# Fitting a nanobody to an EthD domain-containing protein

A helical aspartate, met by both the framework and CDR3 of the starting nanobody, is the most distinctive residue of this site on an EthD domain-containing protein from a Gammaproteobacteria bacterium. Every structure and binding effect here is computed, not measured.

Target: MAKYLFLAFTNPRSAAQEDEFNQWYTQNHVVDVLNVPGFVSARRFRLAPAQFPLADQAHTLRYLALYEMETDDPAATLREVVARVGTADMQYINAFDMDTLQASLFEEIMPLVQAREVQRPPRT

Starting nanobody: EVQLVESGGGVVQPGGSLRLSCVASRIPYGLAMMAWYRQTPGNQRDWLATILNGGYKDYADSVKGRFTVSRDNAKNTVYLQMNSLRPEDTALYYCRDRLTGYWGQGTLVTVSS

Predicted starting complex, target first:
Amino acid sequence: MAKYLFLAFTNPRSAAQEDEFNQWYTQNHVVDVLNVPGFVSARRFRLAPAQFPLADQAHTLRYLALYEMETDDPAATLREVVARVGTADMQYINAFDMDTLQASLFEEIMPLVQAREVQRPPRT
Amino acid sequence: EVQLVESGGGVVQPGGSLRLSCVASRIPYGLAMMAWYRQTPGNQRDWLATILNGGYKDYADSVKGRFTVSRDNAKNTVYLQMNSLRPEDTALYYCRDRLTGYWGQGTLVTVSS
Repeated sequence: MAKYLFLAFTNPRSAAQEDEFNQWYTQNHVVDVLNVPGFVSARRFRLAPAQFPLADQAHTLRYLALYEMETDDPAATLREVVARVGTADMQYINAFDMDTLQASLFEEIMPLVQAREVQRPPRT
Repeated sequence: EVQLVESGGGVVQPGGSLRLSCVASRIPYGLAMMAWYRQTPGNQRDWLATILNGGYKDYADSVKGRFTVSRDNAKNTVYLQMNSLRPEDTALYYCRDRLTGYWGQGTLVTVSS
């Protein structure tokens, strides 16, 4: 089976709803996505204050849900997510900003490499 | 190919009501993630409402309590019920299928005395 990352970039609806958004996302939404066959793990991240200093980066999406996905048919796996969106199997709340949601699927092209596996000897 | 056709726009006095319809055809994901937007001249399209599978609905603060999105899956149609209309609601109104990215052509709503 091929390996993928499914990345969901999201925002809360408002600052007042941010805690509700994070609680729901971590406790409910991640589980609903992982219940779709082909999803194998999940982690969540918040946009950090420190950023790489490139010009013209908007950084308008403040949260990332990162899912590892393993499947022989990624289009079918994603269609199952779509079929569940808004149903009892994947319920949403007002604290989630659906309009700004962006999602991307990335195919693995290099296996995990650890930093210690590629370190160069110290210079003397 | 996906087609979205809005209708039901027109001229209405302040405080009046209109119901917009969006009839979809050839939509590969059904009405799973449908949204309404509006646009005034010289401005970007503003999101108004979203309806998902299972009937979940969400609204922009500017229209919450006045607008209601709904759906009839048998007719492949999404509705926007607009109540308590104000002059600032004057705009071209669009439906969009968020899963295919297709837009309708829009229906004009004019709120004036």

Numbering runs sequentially along each chain, with no antibody scheme. That aspartate is target Asp99, touched by binder Tyr37, Trp47 and Arg98. Binder Tyr29 and Leu99 lie against target Val82, while CDR2 covers the loop residues beyond it and reaches target Arg13. Each step mutates the running best, initially this starting design.

## Step 1: R98H

The R98H variant is predicted to bind less avidly than the running best. Binder Arg98, in CDR3, packs and forms a salt bridge with target Asp99 and hydrogen-bonds to the backbone of target Met98, Asp99 and Leu101. Histidine gives no reliable pose, probably because a short, mostly neutral ring cannot replace arginine's reach and charge.

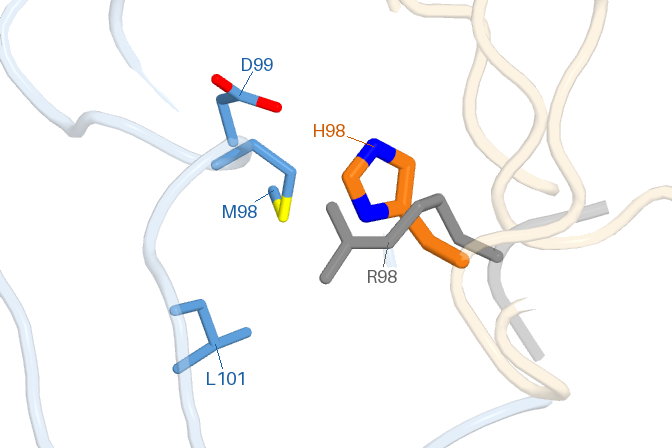
R98H beside target Met98, Asp99 and Leu101, with the old side chain gray, the new one orange and target residues blue. Here and below, any dashes link polar atoms that lie close in one sampled model; the text counts only contacts that most of the models share.

## Step 2: N53E and G54Y

Modelling places N53E with G54Y far below the running best. In CDR2, Asn53 hydrogen-bonds to the backbone of target Val82, and Gly54 grazes target Gly86 and Thr87. The variant has no dependable pose. Added charge or bulk may fit poorly against this loop, but the mutations cannot be separated.

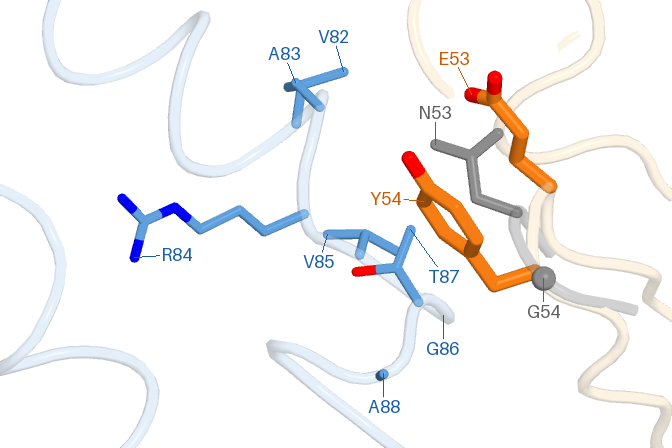
N53E and G54Y laid onto the earlier pose, beside target Val82 through Ala88.

## Step 3: G54I and R98Y

Next come G54I and R98Y, and predicted affinity worsens sharply. Isoleucine puts a branched side chain where glycine skimmed target Gly86 and Thr87, while tyrosine removes the positive charge facing target Asp99. Either could explain why no convincing complex emerges.

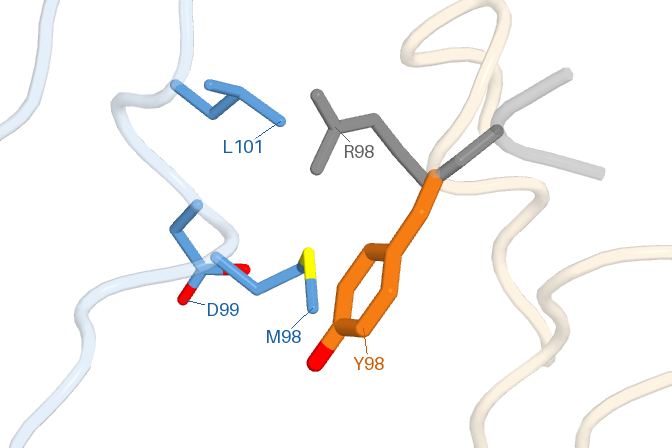
R98Y with target Met98, Asp99 and Leu101.

## Step 4: Y29F

With Y29F on the binder, predicted binding goes up. This CDR1 ring packs on target Val82 with or without its hydroxyl. Phenylalanine is a reasonable partner for valine, but the unchanged contact does not explain the gain. Phe29 is carried forward.

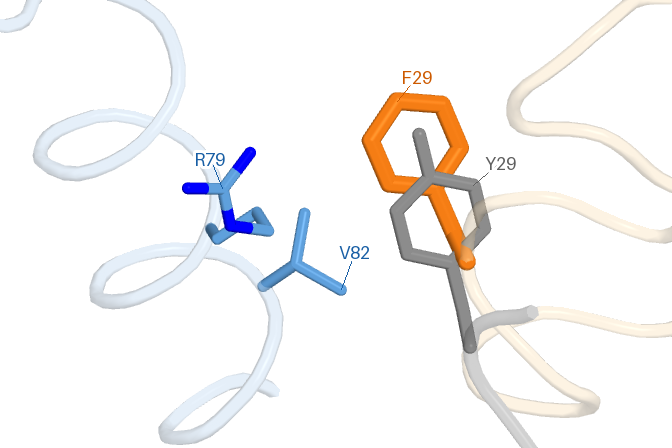
Y29F near target Arg79 and Val82.

## Step 5: L52V and R98L

L52V with R98L versus the running best: a large predicted advantage to the running best. Binder Leu52, in CDR2, nestles among target Val85, Gly86, Tyr92 and Met98. Valine shortens that hydrophobic side chain, while leucine at binder position 98 gives up arginine's hydrogen-bond donors. The pose becomes uncertain, and this pair cannot show which change matters.

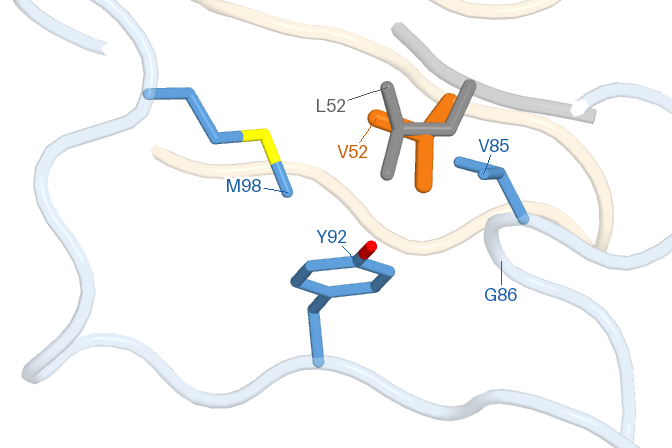
L52V among target Val85, Gly86, Tyr92 and Met98.

## Step 6: F29M and N53F

The F29M and N53F variant is expected to bind far less avidly than the running best. A flexible chain replaces the ring on target Val82, and a bulky nonpolar ring replaces the amide bonded to that valine's backbone. With no trustworthy pose, neither can be singled out.

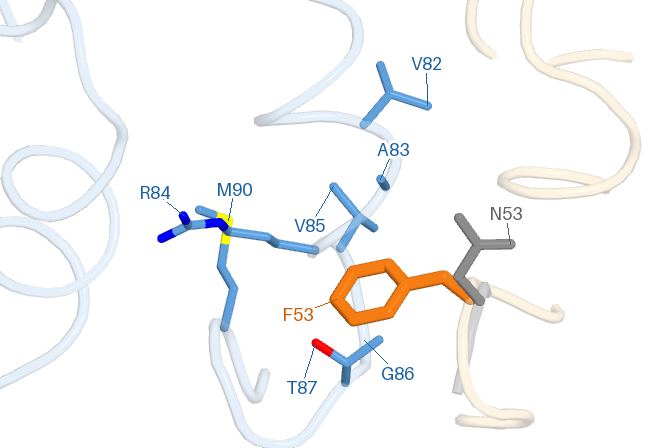
N53F laid onto the earlier pose, near target Val82 through Thr87 and Met90.

## Step 7: R98L

Modelling puts R98L alone far below the running best, with no settled pose. Leucine could pack, but its side chain cannot hydrogen-bond to the backbone of target Met98, Asp99 and Leu101, so the polar tip of arginine seems important. This mutation could account for step 5 by itself, leaving L52V unresolved.

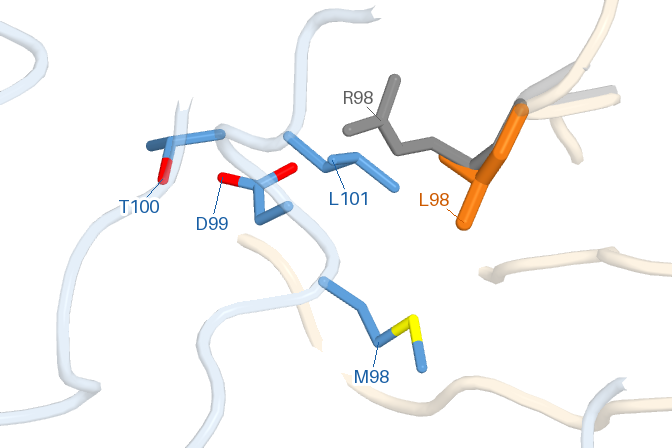
R98L facing target Met98, Asp99, Thr100 and Leu101.

## Step 8: Y56F and D58Q

Next are Y56F and D58Q, both in CDR2, and predicted affinity improves. Phe56 keeps the packing on target Tyr92 and Ile93 but drops the hydrogen bond to the Ile93 backbone. Binder Asp58 had a salt bridge to target Arg13 and a hydrogen bond to Asn94. Gln58 instead packs on target Arg13 and Met98 and bonds to the backbone of Asn94, Phe96 and Met98. Its longer amide, both donor and acceptor, plausibly suits this exposed backbone.

Binder Asp61 takes over the salt bridge to target Arg13, and the backbone of binder Tyr59 bonds to the same arginine. Binder Arg98 also recovers its salt bridge to target Asp99, absent since step 4. Both mutations are kept and share the credit.

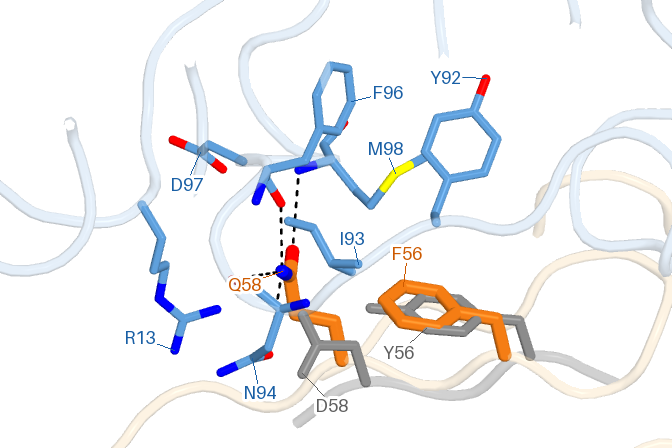
Y56F and D58Q with target Arg13, Tyr92, Ile93, Asn94, Phe96 and Met98.

## Step 9: A32S and R98S

With A32S and R98S on the binder, predicted binding goes down. CDR1 position 32 only brushes target Val82 either way, whereas Ser98 makes no lasting contact. Binder Tyr37 loses its hydrogen bond to target Asp99, and binder Asn53 its bond to target Val82, although Phe56 gains packing on target Asn94. Losing the arginine is the likelier cause, given steps 1 and 7.

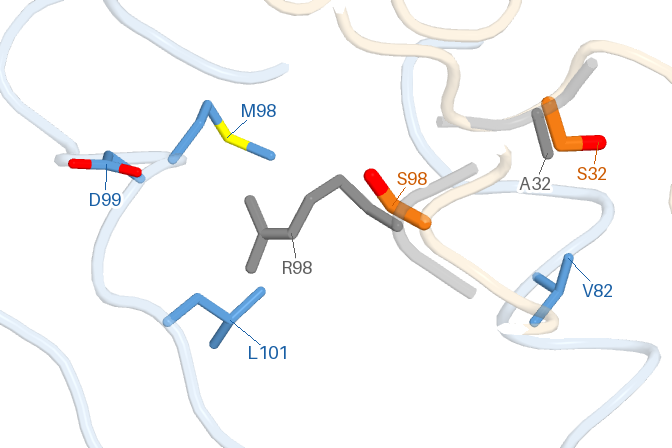
A32S and R98S near target Val82, Met98, Asp99 and Leu101.

## Step 10: L52K and L99M

L52K with L99M versus the running best: the prediction strongly favors the running best. Lysine brings a charge into the largely nonpolar patch around target Val85, Tyr92 and Met98. Methionine replaces a CDR3 leucine that now only grazes target Val82. No credible pose results; burying the lysine is a plausible cause, though it is not tested alone.

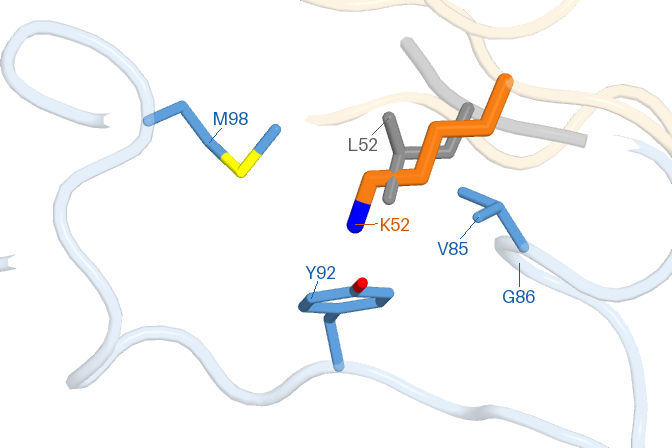
L52K against target Val85, Gly86, Tyr92 and Met98.

## Step 11: G55P

The G55P variant is predicted to bind much less avidly than the running best. Binder Gly55 has no steady contact, while proline packs on target Gly86, and packing on target Met98 passes from binder Gln58 to Phe56. The new contact does not explain the loss. Proline may restrict a CDR2 backbone that needs glycine's freedom.

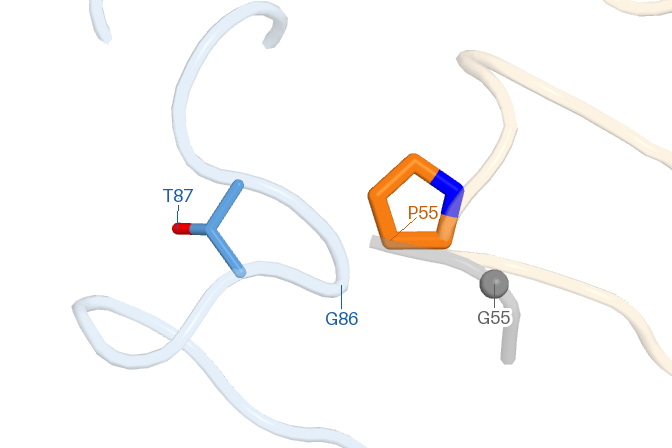
G55P beside target Gly86 and Thr87.

## Step 12: L52W

Modelling ranks L52W far below the running best. Tryptophan is hydrophobic too, yet leucine's fit among target Val85, Gly86, Tyr92 and Met98 gives way to an uncertain pose. The indole is probably too large, suggesting that shape matters here alongside hydrophobicity.

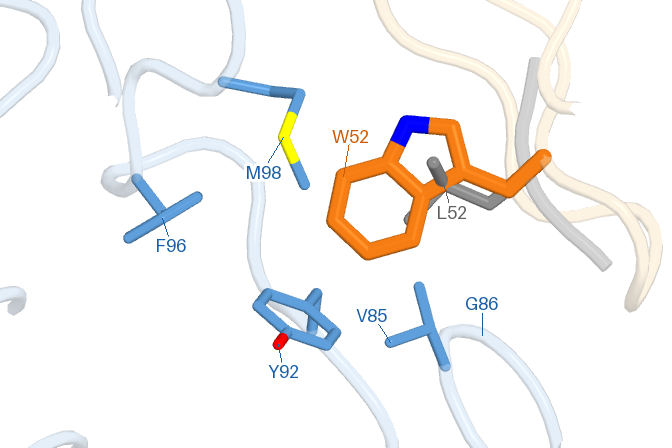
L52W among target Val85, Gly86, Tyr92, Phe96 and Met98.

## Step 13: N53Y

Next is N53Y, and predicted affinity worsens greatly. The hydrogen bond to the target Val82 backbone is replaced by packing on target Thr87, and binder Phe56 picks up target Met98. Those contacts evidently do not compensate; a compact amide may simply fit this loop better than a ring.

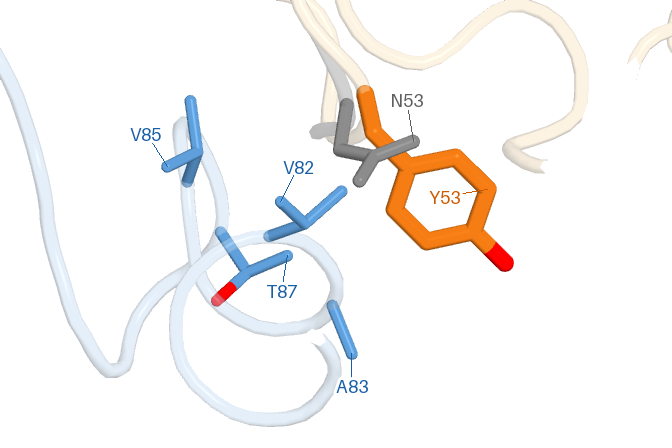
N53Y near target Val82, Ala83, Val85 and Thr87.

## Step 14: L99W

With L99W on the binder, predicted binding rises. Leucine scarcely reached target Val82, whereas tryptophan packs on both Val82 and Val85, probably because its broad ring spans the nonpolar surface. Binder Phe56 also gains packing on target Asn94. Binder Asn53 and Arg98 lose their backbone hydrogen bonds to target Val82 and Leu101, respectively, so those bonds appear dispensable. Trp99 joins the running best.

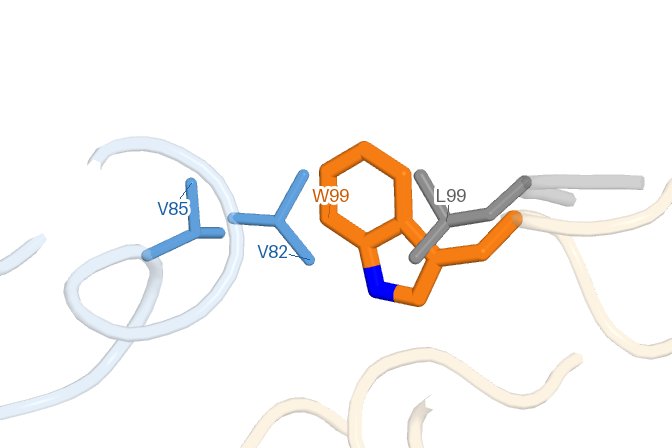
L99W with target Val82 and Val85.

## Step 15: F29Y

F29Y versus the running best: a predicted tie. Both rings pack on target Val82, and the preference seen in step 4 does not reappear in this background. The hydroxyl seems to matter little now. Phe29 stays.

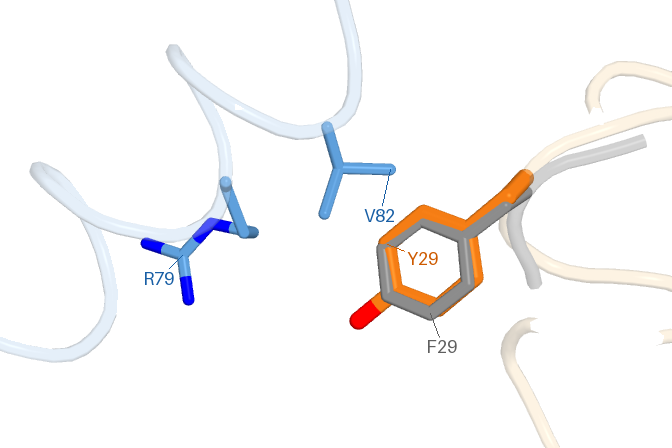
F29Y near target Arg79 and Val82.

## Step 16: N53T and Y59Q

The N53T and Y59Q variant is expected to bind far less avidly than the running best. Thr53 skims target Val85, Gly86 and Thr87 just as asparagine does, and Gln59 keeps the backbone hydrogen bond to target Arg13. Binder Arg98 stops packing on target Asp99, but the contacts hardly explain so large a drop. Either mutation might disturb the shape of CDR2.

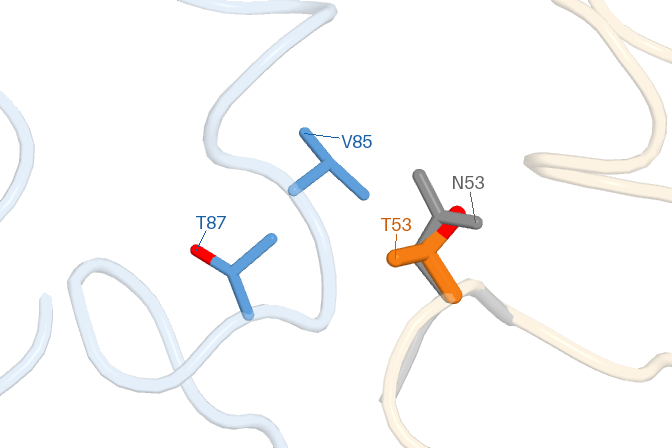
N53T beside target Val85 and Thr87.

## Step 17: G55P

Modelling places G55P, now in the Trp99 background, far below the running best. This time there is no reliable pose. Since binder Gly55 makes no stable target contact, the repeated loss again points to loop conformation.

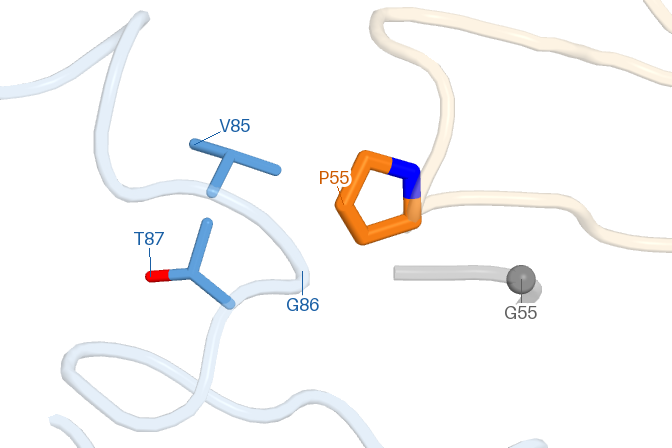
G55P near target Val85, Gly86 and Thr87.

## Step 18: W99D

Next is W99D, and predicted affinity falls steeply. Packing on target Val82 and Val85 dwindles to a glancing touch on Val82, as expected when a small carboxylate replaces a broad ring. Binder Ala32 now packs on that valine, and binder Arg98 regains its bond to target Leu101 while losing packing on target Asp99. None of this appears to replace the hydrophobic cover.

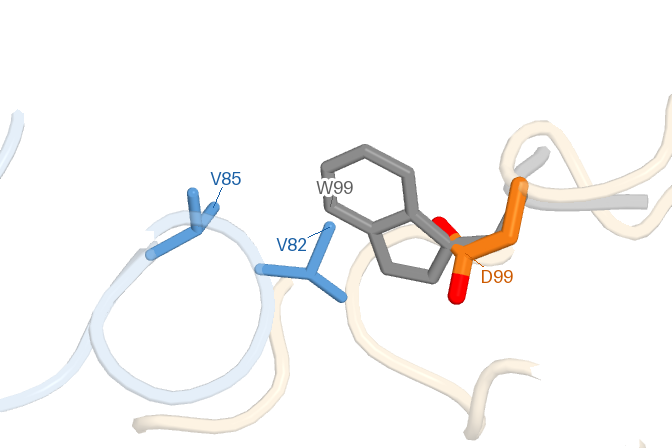
W99D with target Val82 and Val85.

## The overall best design

The best design comes from step 14 and carries Y29F, Y56F, D58Q and L99W. It is predicted to bind far better than the start, with a confidently modelled interface.

Final nanobody: EVQLVESGGGVVQPGGSLRLSCVASRIPFGLAMMAWYRQTPGNQRDWLATILNGGFKQYADSVKGRFTVSRDNAKNTVYLQMNSLRPEDTALYYCRDRWTGYWGQGTLVTVSS

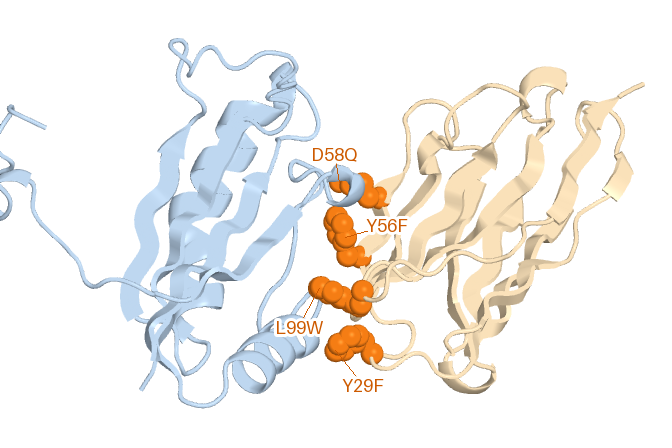
The final complex, with the target pale blue, the binder pale orange and side chains that differ from the start as orange spheres.

## What this target wants

At target Asp99, the predictions favor binder Arg98, with the length and charge to engage both the carboxylate and nearby backbone. Binder Tyr37 and Trp47 support it. Every variant lacking that arginine fares worse.

On the nonpolar surfaces, they favor tryptophan at binder position 99 over target Val82 and Val85, an aromatic ring at 29, and a medium-sized leucine at 52, which shares target Met98 with binder Met33. Phe56 and Gln58 are favored as a pair, packing on target Tyr92 and Ile93 and bonding to the adjoining backbone, while binder Tyr59 and Asp61 hold target Arg13.

The predictions argue against an acid at binder position 99, a large ring at 52 or 53, proline at 55 and probably a charge at 52. They favor leaving the Asn53, Gly54 and Gly55 stretch intact, although Gly54 is only ever changed alongside another residue.